Designing a nanobody against the bacterial UPF0235 protein CR990_00020

An exposed patch of β-strands poses a mixed chemical problem. On this site of the bacterial UPF0235 protein CR990_00020, hydrophobic side chains lie among acidic and basic ones, so a binder has to cover the nonpolar surface without stranding the charges around it. All structures and binding effects described here were computed, and none was measured in a laboratory.

Target sequence: MTGAANADWLEENAEGLVLRIYVQPRASRNAVAGVHDSRLKLRLAAPPVDGAANKMCLKYLAKLLKRPKSDLEIISGASSRNKRIFCRVPDAAARRAAVNGLLDLAGQGRAEHFSGP

Starting nanobody: QVQLQESGGGLVQAGGSLRLSCAASGTTFSIIVMGWYRQAPGKEREFVATIMRSGKTSYADSVKGRFTISRDNAKNTVYLQMNSLKPEDTAVYYCAVLAVGRVSQRYWGQGTQVTVSS

Modelled complex:
Amino acid sequence: MTGAANADWLEENAEGLVLRIYVQPRASRNAVAGVHDSRLKLRLAAPPVDGAANKMCLKYLAKLLKRPKSDLEIISGASSRNKRIFCRVPDAAARRAAVNGLLDLAGQGRAEHFSGP
Amino acid sequence: QVQLQESGGGLVQAGGSLRLSCAASGTTFSIIVMGWYRQAPGKEREFVATIMRSGKTSYADSVKGRFTISRDNAKNTVYLQMNSLKPEDTAVYYCAVLAVGRVSQRYWGQGTQVTVSS
């Protein structure tokens, strides 16, 4: 999508995507919960310990981005709810598709209708 | 501002080895990707290898099995071990990094010449 609006939580570059994420652990299921304080808010079905929440965050984002988990990396905020995460997507078409998919999920702050387990 | 200092280029006979190094300085920002590209005379700059901070590597098909990329995160330094060199590996080799601070930016080194004689 040429000229798509850039979100404050999403940066595109030739190597991939940099995402600003707000993590809310102890959820009943993983979900995108809109935008919180200029960050993509994720509810995660994980206890609020750094290792478990981080693993779930990367796993869930990999699923949403349709990328292997090994292409994702926490660049900052490993011990914080506020995380910056890099996802390697060097193919331009795949990168544009991932951006559009994330914008759709975030653009409504959408309730998790029919996103049952 | 990120500054890149390459070293290790030179003249080597076919079948020989060289090890390139590139140190990044001038930033406290996260350097998430480091890599090597090369440009032969009259050709476009081409991908050789990259390594993520996590250690995940990617290689161009033409160098797989002969070249090994590695990095030292504490020194912000990337290395390229080049074995079994061939004349077609002759090029200027450029270090490149992706640094992430407020925004992401890609930085290039000035290049180091590798010449492989037959």
């Amino acid at each position: 999508m040429t000229g798509a609006a850039n979100a404050d939580w999403l940066e595109e570059n030739a190597e991939g995507l940099v995402l600003r994420i707000y993590v809310q652990p102890r959820a009943s299921r993983n979900a995108v919960a809109g935008v919180h304080d200029s960050r993509l808010k994720l509810r995660l079905a994980a206890p609020p310990v750094d290792g478990a929440a981080n693993k779930m965050c990367l796993k869930y984002l990999a699923k949403l981005l349709k990328r292997p988990k090994s292409d994702l990396e926490i660049i900052s905020g490993a011990s914080s709810r506020n995380k910056r995460i890099f996802c390697r997507v060097p193919d331009a078409a795949a990168r544009r598709a991932a951006v559009n998919g994330l914008l759709d999920l975030a653009g409504q702050g959408r309730a998790e209708h029919f996103s049952g387990p | 501002q990120v500054q890149l200092q390459e070293s290790g280029g030179g003249l080597v006979q076919a079948g020989g080895s060289l090890r390139l190094s590139c140190a990044a300085s001038g930033t406290t920002f996260s350097i998430i990707v480091m890599g090597w590209y090369r440009q032969a005379p009259g050709k476009e700059r081409e991908f050789v290898a990259t390594i993520m901070r996590s250690g995940k590597t990617s290689y161009a098909d033409s160098v797989k099995g002969r070249f090994t990329i590695s990095r030292d995160n504490a020194k912000n330094t990337v290395y390229l071990q080049m074995n079994s060199l061939k004349p077609e590996d002759t090029a200027v080799y450029y270090c490149a990094v992706l640094a992430v601070g407020r925004v992401s930016q890609r930085y290039w080194g000035q290049g180091t010449q590798v010449t492989v004689s037959s």

Numbering runs sequentially along each chain, not by an antibody scheme. In the starting model, the target offered Val18, Glu73, Ile74, Ile75, Arg84, Phe86, Arg88 and Glu11 from strands, Ser70 and Asp71 from a helix, and Asn13 and Glu15 from a loop. The nanobody met them with its three binding loops, CDR1 to CDR3, and with framework Tyr37. Each trial mutated the nanobody that was best at the time, called the incumbent.

Trial 1 made L98S in CDR3, where the leucine lay against the target's Asn13, Glu15 and Phe86. Association was predicted to be strongly disfavored relative to the incumbent, and no reliable binding mode emerged. Serine is small and polar, so it probably left uncovered the surface that leucine had buried.

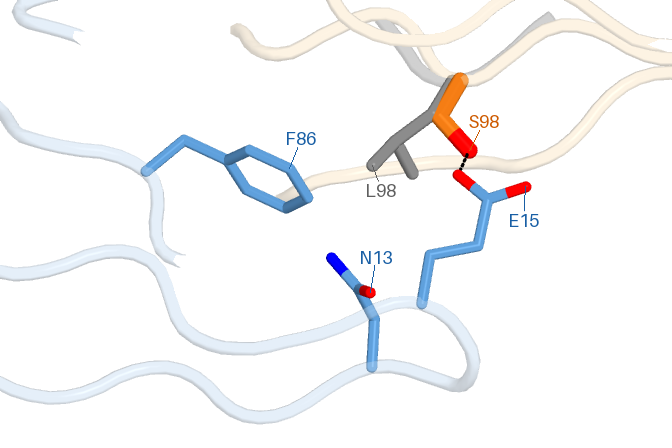
L98S beside the target's Asn13, Glu15 and Phe86, with the old side chain gray, the new one orange and target residues blue, as in all the close-ups. Only one of the repeated predictions is pictured each time, with dashes for its possible hydrogen bonds; some don't hold up in repeat predictions, and the text doesn't count them.

Trial 2 made K56R in CDR2. The lysine touched and hydrogen-bonded to the target's Ser70 and formed a salt bridge with Asp71. This binder was a much weaker predicted hit than the incumbent. Arginine kept those interactions and also leaned on Asp71, so the contacts do not explain the loss. Even a swap that conserves charge can be costly.

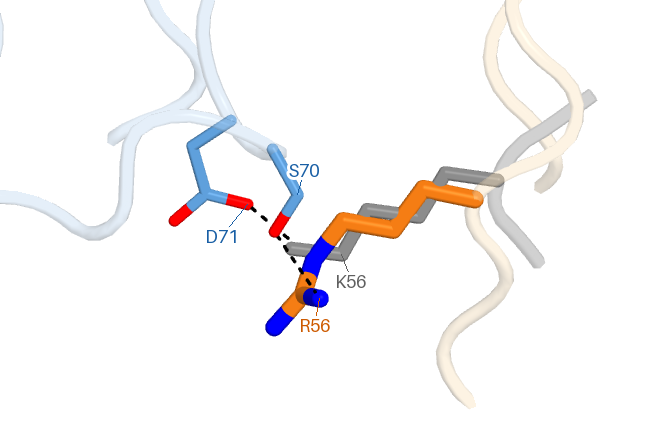
K56R with the target's Ser70 and Asp71.

Trial 3 made K56L, replacing the same partner of Ser70 and Asp71. The binder was expected to grip far more loosely than the incumbent, and it could not be placed with confidence. Leucine cannot hydrogen-bond through its side chain, but since arginine also fared badly, lysine's particular shape may have mattered as well as its polarity.

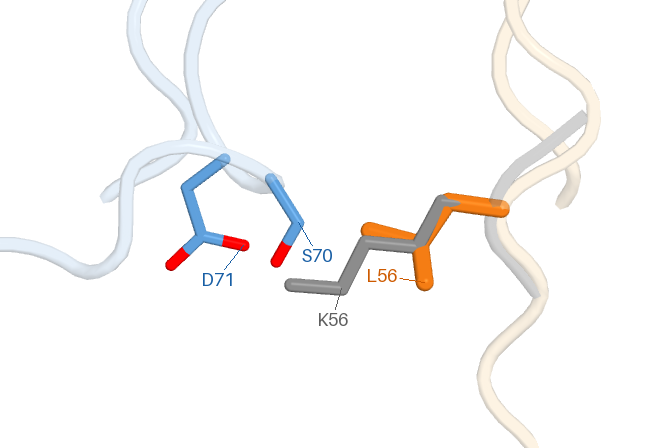
K56L, laid onto the earlier design's pose, with the target's Ser70 and Asp71.

Trial 4 made V33F in CDR1, where valine rested on the target's Phe86. Predicted association was heavily disfavored against the incumbent, with no dependable arrangement of the complex. Both residues are hydrophobic, which suggests that the ring was too large for the space.

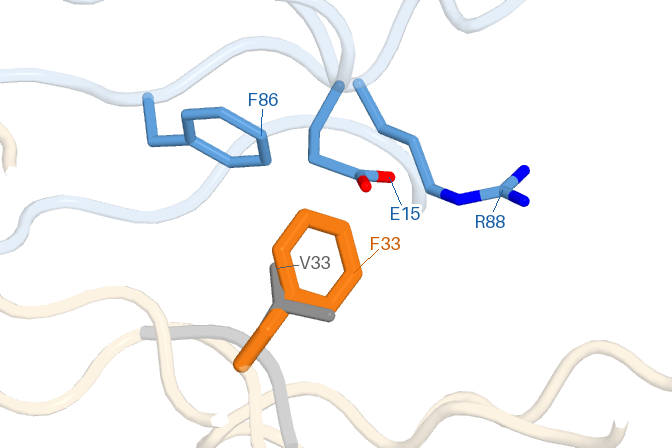
V33F near the target's Glu15, Phe86 and Arg88.

Trial 5 made R53W in CDR2. The arginine formed a salt bridge with the target's Glu73 and hydrogen-bonded to the backbone of Ile74 and Ile75. The variant was a far weaker computed hit than the incumbent, and its placement was uncertain. A bulky, neutral indole presumably could not replace a charged group that donates hydrogen bonds in several directions.

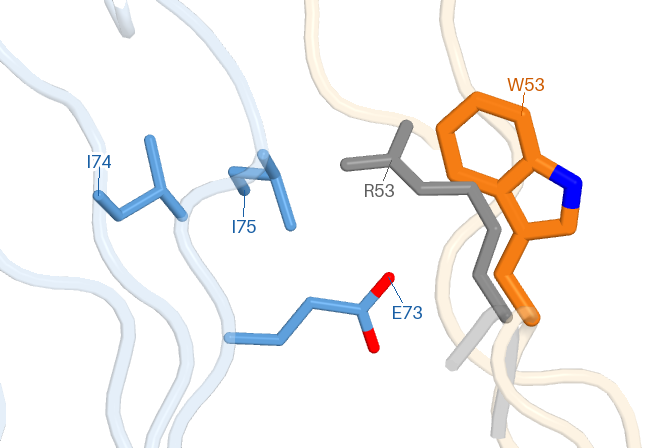
R53W with the target's Glu73, Ile74 and Ile75.

Trial 6 made S58T+R102K. Ser58 in CDR2 only grazed the target's Arg88, and Arg102 in CDR3 only grazed Arg84. The binder was predicted to grip more tightly than the incumbent, and both mutations were carried forward. Thr58 hydrogen-bonded to Arg88, Lys102 brushed Glu11 and Arg84, and the nanobody's Ser104 settled against Asn13. The new hydrogen bond may have helped, but neither mutation was tested alone, so the credit cannot be divided.

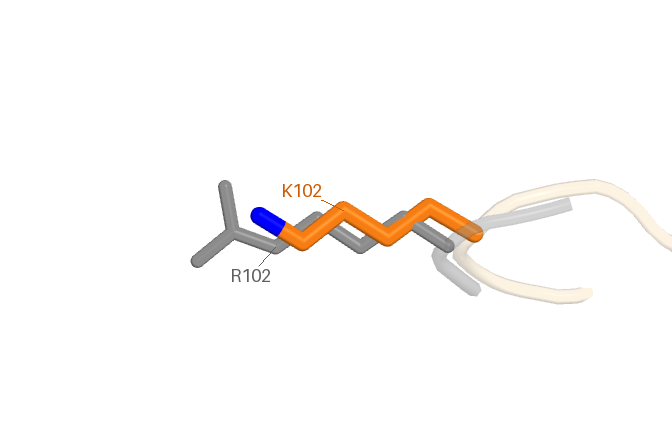
R102K, with no target residue close enough to be drawn.

Trial 7 made V33N+S104H. Val33 touched the target's Phe86, while Ser104 in CDR3 hydrogen-bonded to Glu11 and Asn13 and lay against the latter. Association was computed to be much less favorable than for the incumbent, and no convincing complex formed. An amide beside Phe86, a ring in place of a small hydroxyl, or both could have been responsible.

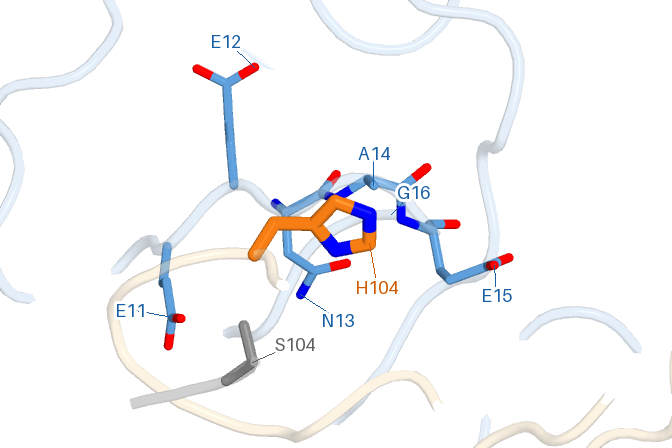
S104H, laid onto the earlier design's pose, beside the target's loop region from Glu11 to Gly16.

Trial 8 made M52Y in CDR2, where methionine lay across the target's Asp71, Phe86 and Arg88. The result was a much weaker predicted hit than the incumbent. Tyrosine kept Phe86 and Arg88 and hydrogen-bonded to Glu15, but its neighbors suffered. The nanobody's Thr50 lost a hydrogen bond to Arg88, and Lys56 lost its bond to Ser70 and came up against the like-charged Arg88. The rigid ring apparently disturbed an arrangement that flexible methionine allowed.

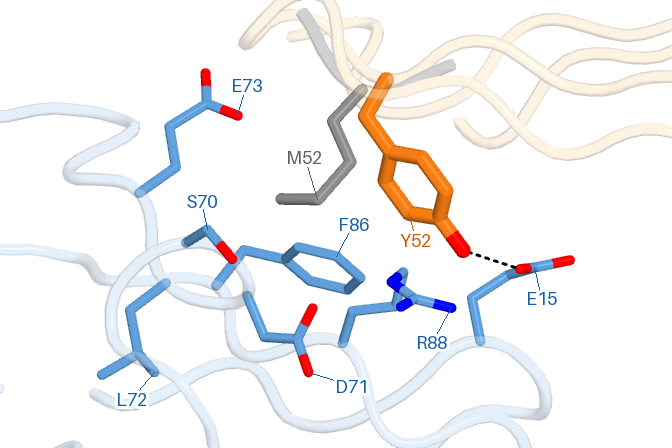
M52Y among target residues including Glu15, Ser70, Asp71, Phe86 and Arg88.

Trial 9 made R106E in CDR3. The arginine touched the target's Ala14 and formed a salt bridge with Glu15. The modelled grip was far looser than the incumbent's, and no trustworthy pose was found. Reversing the charge probably turned attraction to Glu15 into repulsion.

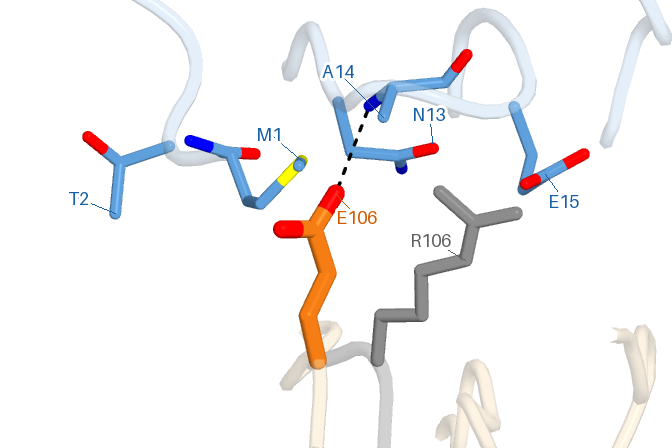
R106E near the target's Asn13, Ala14 and Glu15.

Trial 10 made V103G in CDR3, where valine had only marginal contact with the target's Glu11. Predicted association was favored over the incumbent, and the mutation was kept. Glycine's contact was just as marginal, so the contacts do not account for the gain. Glycine permits backbone angles that valine resists, which may have eased the loop.

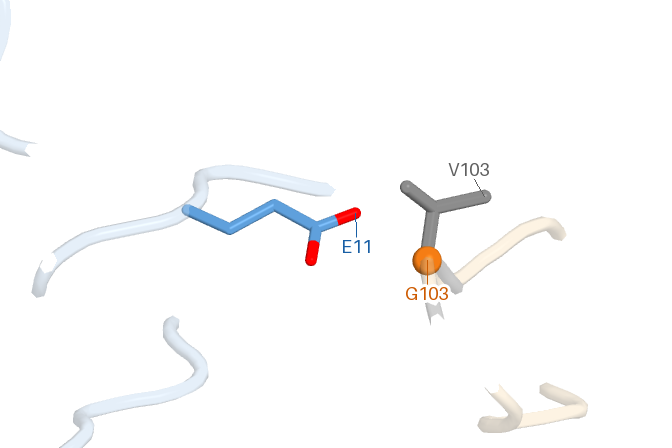
V103G beside the target's Glu11.

Trial 11 made R53L, removing the arginine that linked the target's Glu73 with the backbone of Ile74 and Ile75. This was a weaker computed hit than the incumbent. Leu53 retained only a hydrogen bond from its own backbone to Glu73, and the nanobody's Met52 gained contact with that glutamate. The extra packing evidently did not repay the lost polar network.

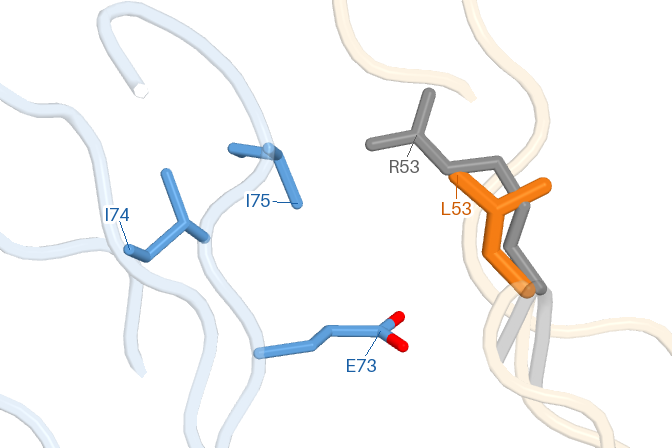
R53L with the target's Glu73, Ile74 and Ile75.

Trial 12 made R53N at the same link to Glu73, Ile74 and Ile75. The binder was predicted to hold more loosely than the incumbent. Asparagine scarcely reached Glu73, and the nanobody's Val33 lost a contact with Glu15. Taken with tryptophan and leucine, this suggests that the position needed arginine's combination of length, charge and hydrogen-bond donors.

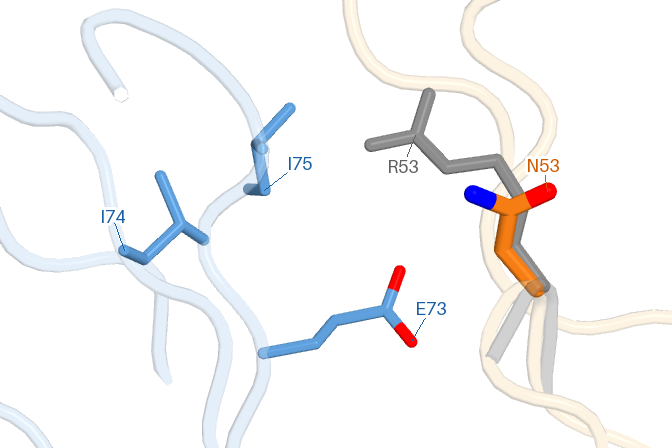
R53N with the target's Glu73, Ile74 and Ile75.

Trial 13 made T58Y in CDR2. In the incumbent's model, the threonine now only skimmed the target's Arg88. Association was predicted to be favored over the incumbent, and tyrosine was carried forward. It lay against Asp71 and Arg88 and hydrogen-bonded to Asp71, while the nanobody's Lys56 gave up its salt bridge to that aspartate. A ring that covers both side chains and presents a hydroxyl to the acid seems to have been worth the exchange.

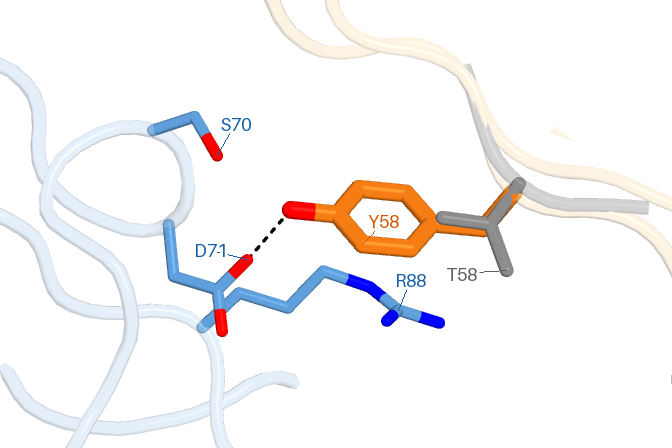
T58Y with the target's Ser70, Asp71 and Arg88.

Trial 14 made G103P, where glycine hardly touched the target's Glu11. The variant was a far weaker predicted hit than the incumbent. Proline also hardly touched Glu11, but the nanobody's Ser104 lost its hydrogen bond to Asn13, and Tyr58 no longer rested on Asp71. The order of glycine, then valine, then proline fits the idea that backbone freedom mattered here.

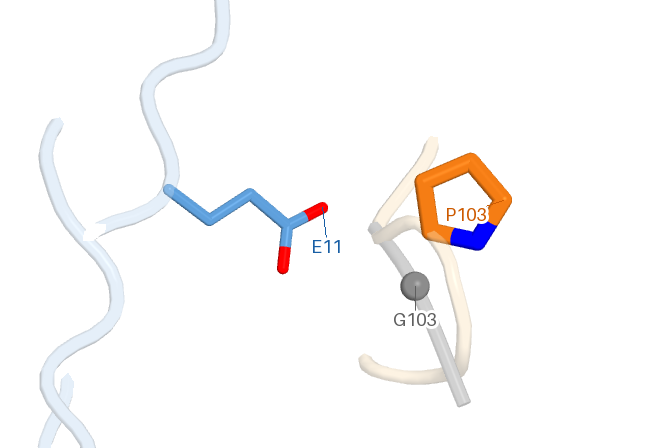
G103P beside the target's Glu11.

Trial 15 made S104N. The serine touched the target's Asn13, hydrogen-bonded to it and to Glu11, and also bonded to Glu11 through the backbone. The expected grip was looser than the incumbent's. Asparagine kept a hydrogen bond to Glu11 and touched Asn13 and Val18, and the nanobody's Arg106 gained packing against Glu15. However, the backbone bond and the bond to Asn13 disappeared, suggesting that the shorter serine suited this geometry better.

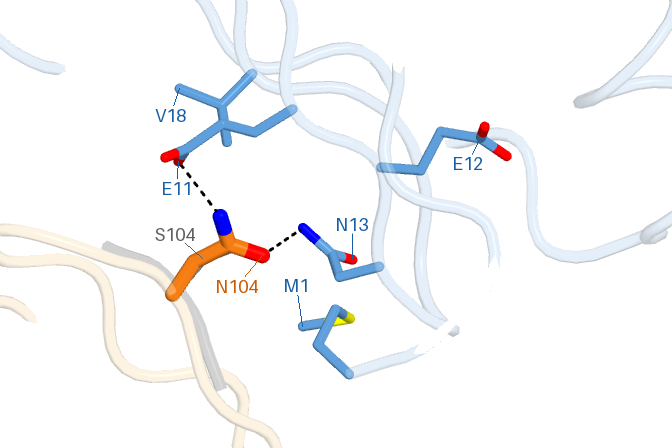
S104N with target residues including Glu11, Asn13 and Val18.

Trial 16 made V33D+G101A. Val33 lay against the target's Glu15 and Phe86, and Gly101 in CDR3 formed a backbone hydrogen bond with Arg84. Computed association was strongly disfavored relative to the incumbent, with no credible pose. Aspartate may have repelled Glu15, or alanine may have strained the loop, and the pair cannot distinguish these explanations.

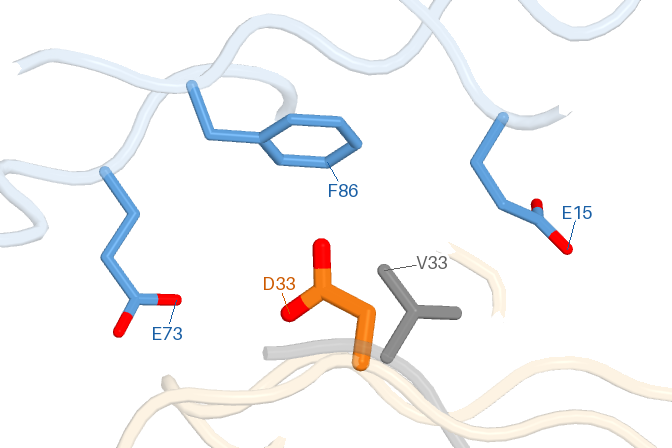
V33D, laid onto the earlier design's pose, near the target's Glu15, Glu73 and Phe86.

Trial 17 made Y58L, replacing the ring that covered the target's Asp71 and Arg88 and hydrogen-bonded to Asp71. This binder was a much weaker predicted hit than the incumbent. Leucine touched Pro90 instead, and the nanobody's Arg53 lost its bond to the Ile74 backbone. Hydrophobic bulk alone was apparently a poor match for this charged patch.

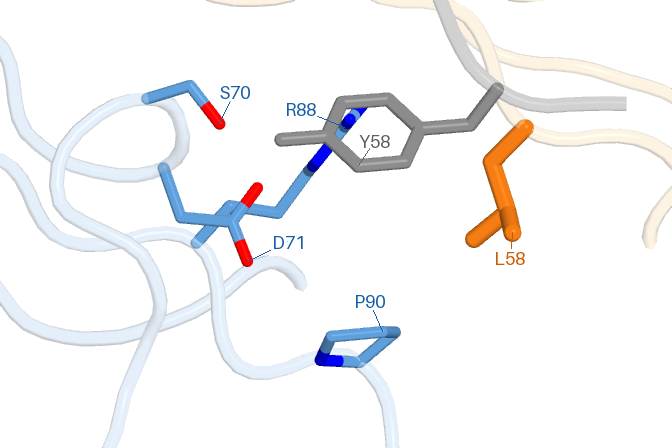
Y58L with the target's Ser70, Asp71, Arg88 and Pro90.

The best design overall came from trial 13 and differed from the start by S58Y+R102K+V103G. It was predicted to bind far better than the starting nanobody, and its interface was modelled with confidence.

Final sequence: QVQLQESGGGLVQAGGSLRLSCAASGTTFSIIVMGWYRQAPGKEREFVATIMRSGKTYYADSVKGRFTISRDNAKNTVYLQMNSLKPEDTAVYYCAVLAVGKGSQRYWGQGTQVTVSS

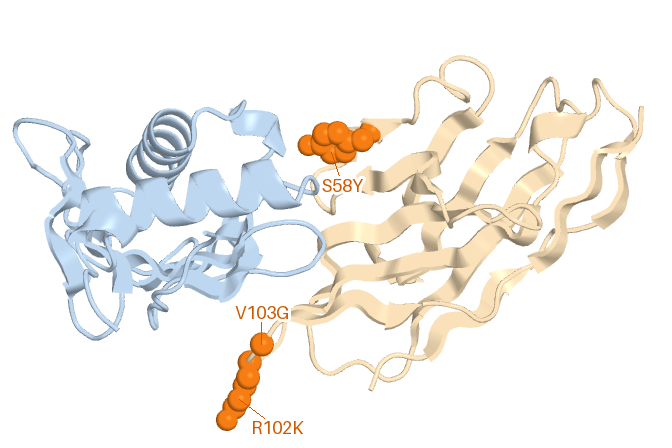
The whole final complex, with the target pale blue, the binder pale orange and the side chains that differ from the start shown as orange spheres.

The predictions favor a binder that covers the target's Phe86 and Ile75 with aliphatic side chains, supplied here by Ile32, Val33, Met52, Leu98 and Val100. Aromatic rings at binder positions 33 and 52 were disfavored, as was a small polar residue at 98.

Around that center, they favor specific polar partners: Arg53 for the target's Glu73 and the adjoining strand backbone, Lys56 for Ser70, Tyr58 for Asp71 and Arg88, Ser104 for Glu11 and Asn13, and Arg106 for Glu15. Binder residues Tyr37 and Thr50 added hydrogen bonds to Glu15 and Arg88, and the backbone of Gly101 and Lys102 bonded to Arg84, in a loop that did best with glycine at 103. The predictions argue against an acid facing Glu15, proline at 103, leucine at the polar positions 53, 56 and 58, and the assumption that arginine can stand in for lysine at 56.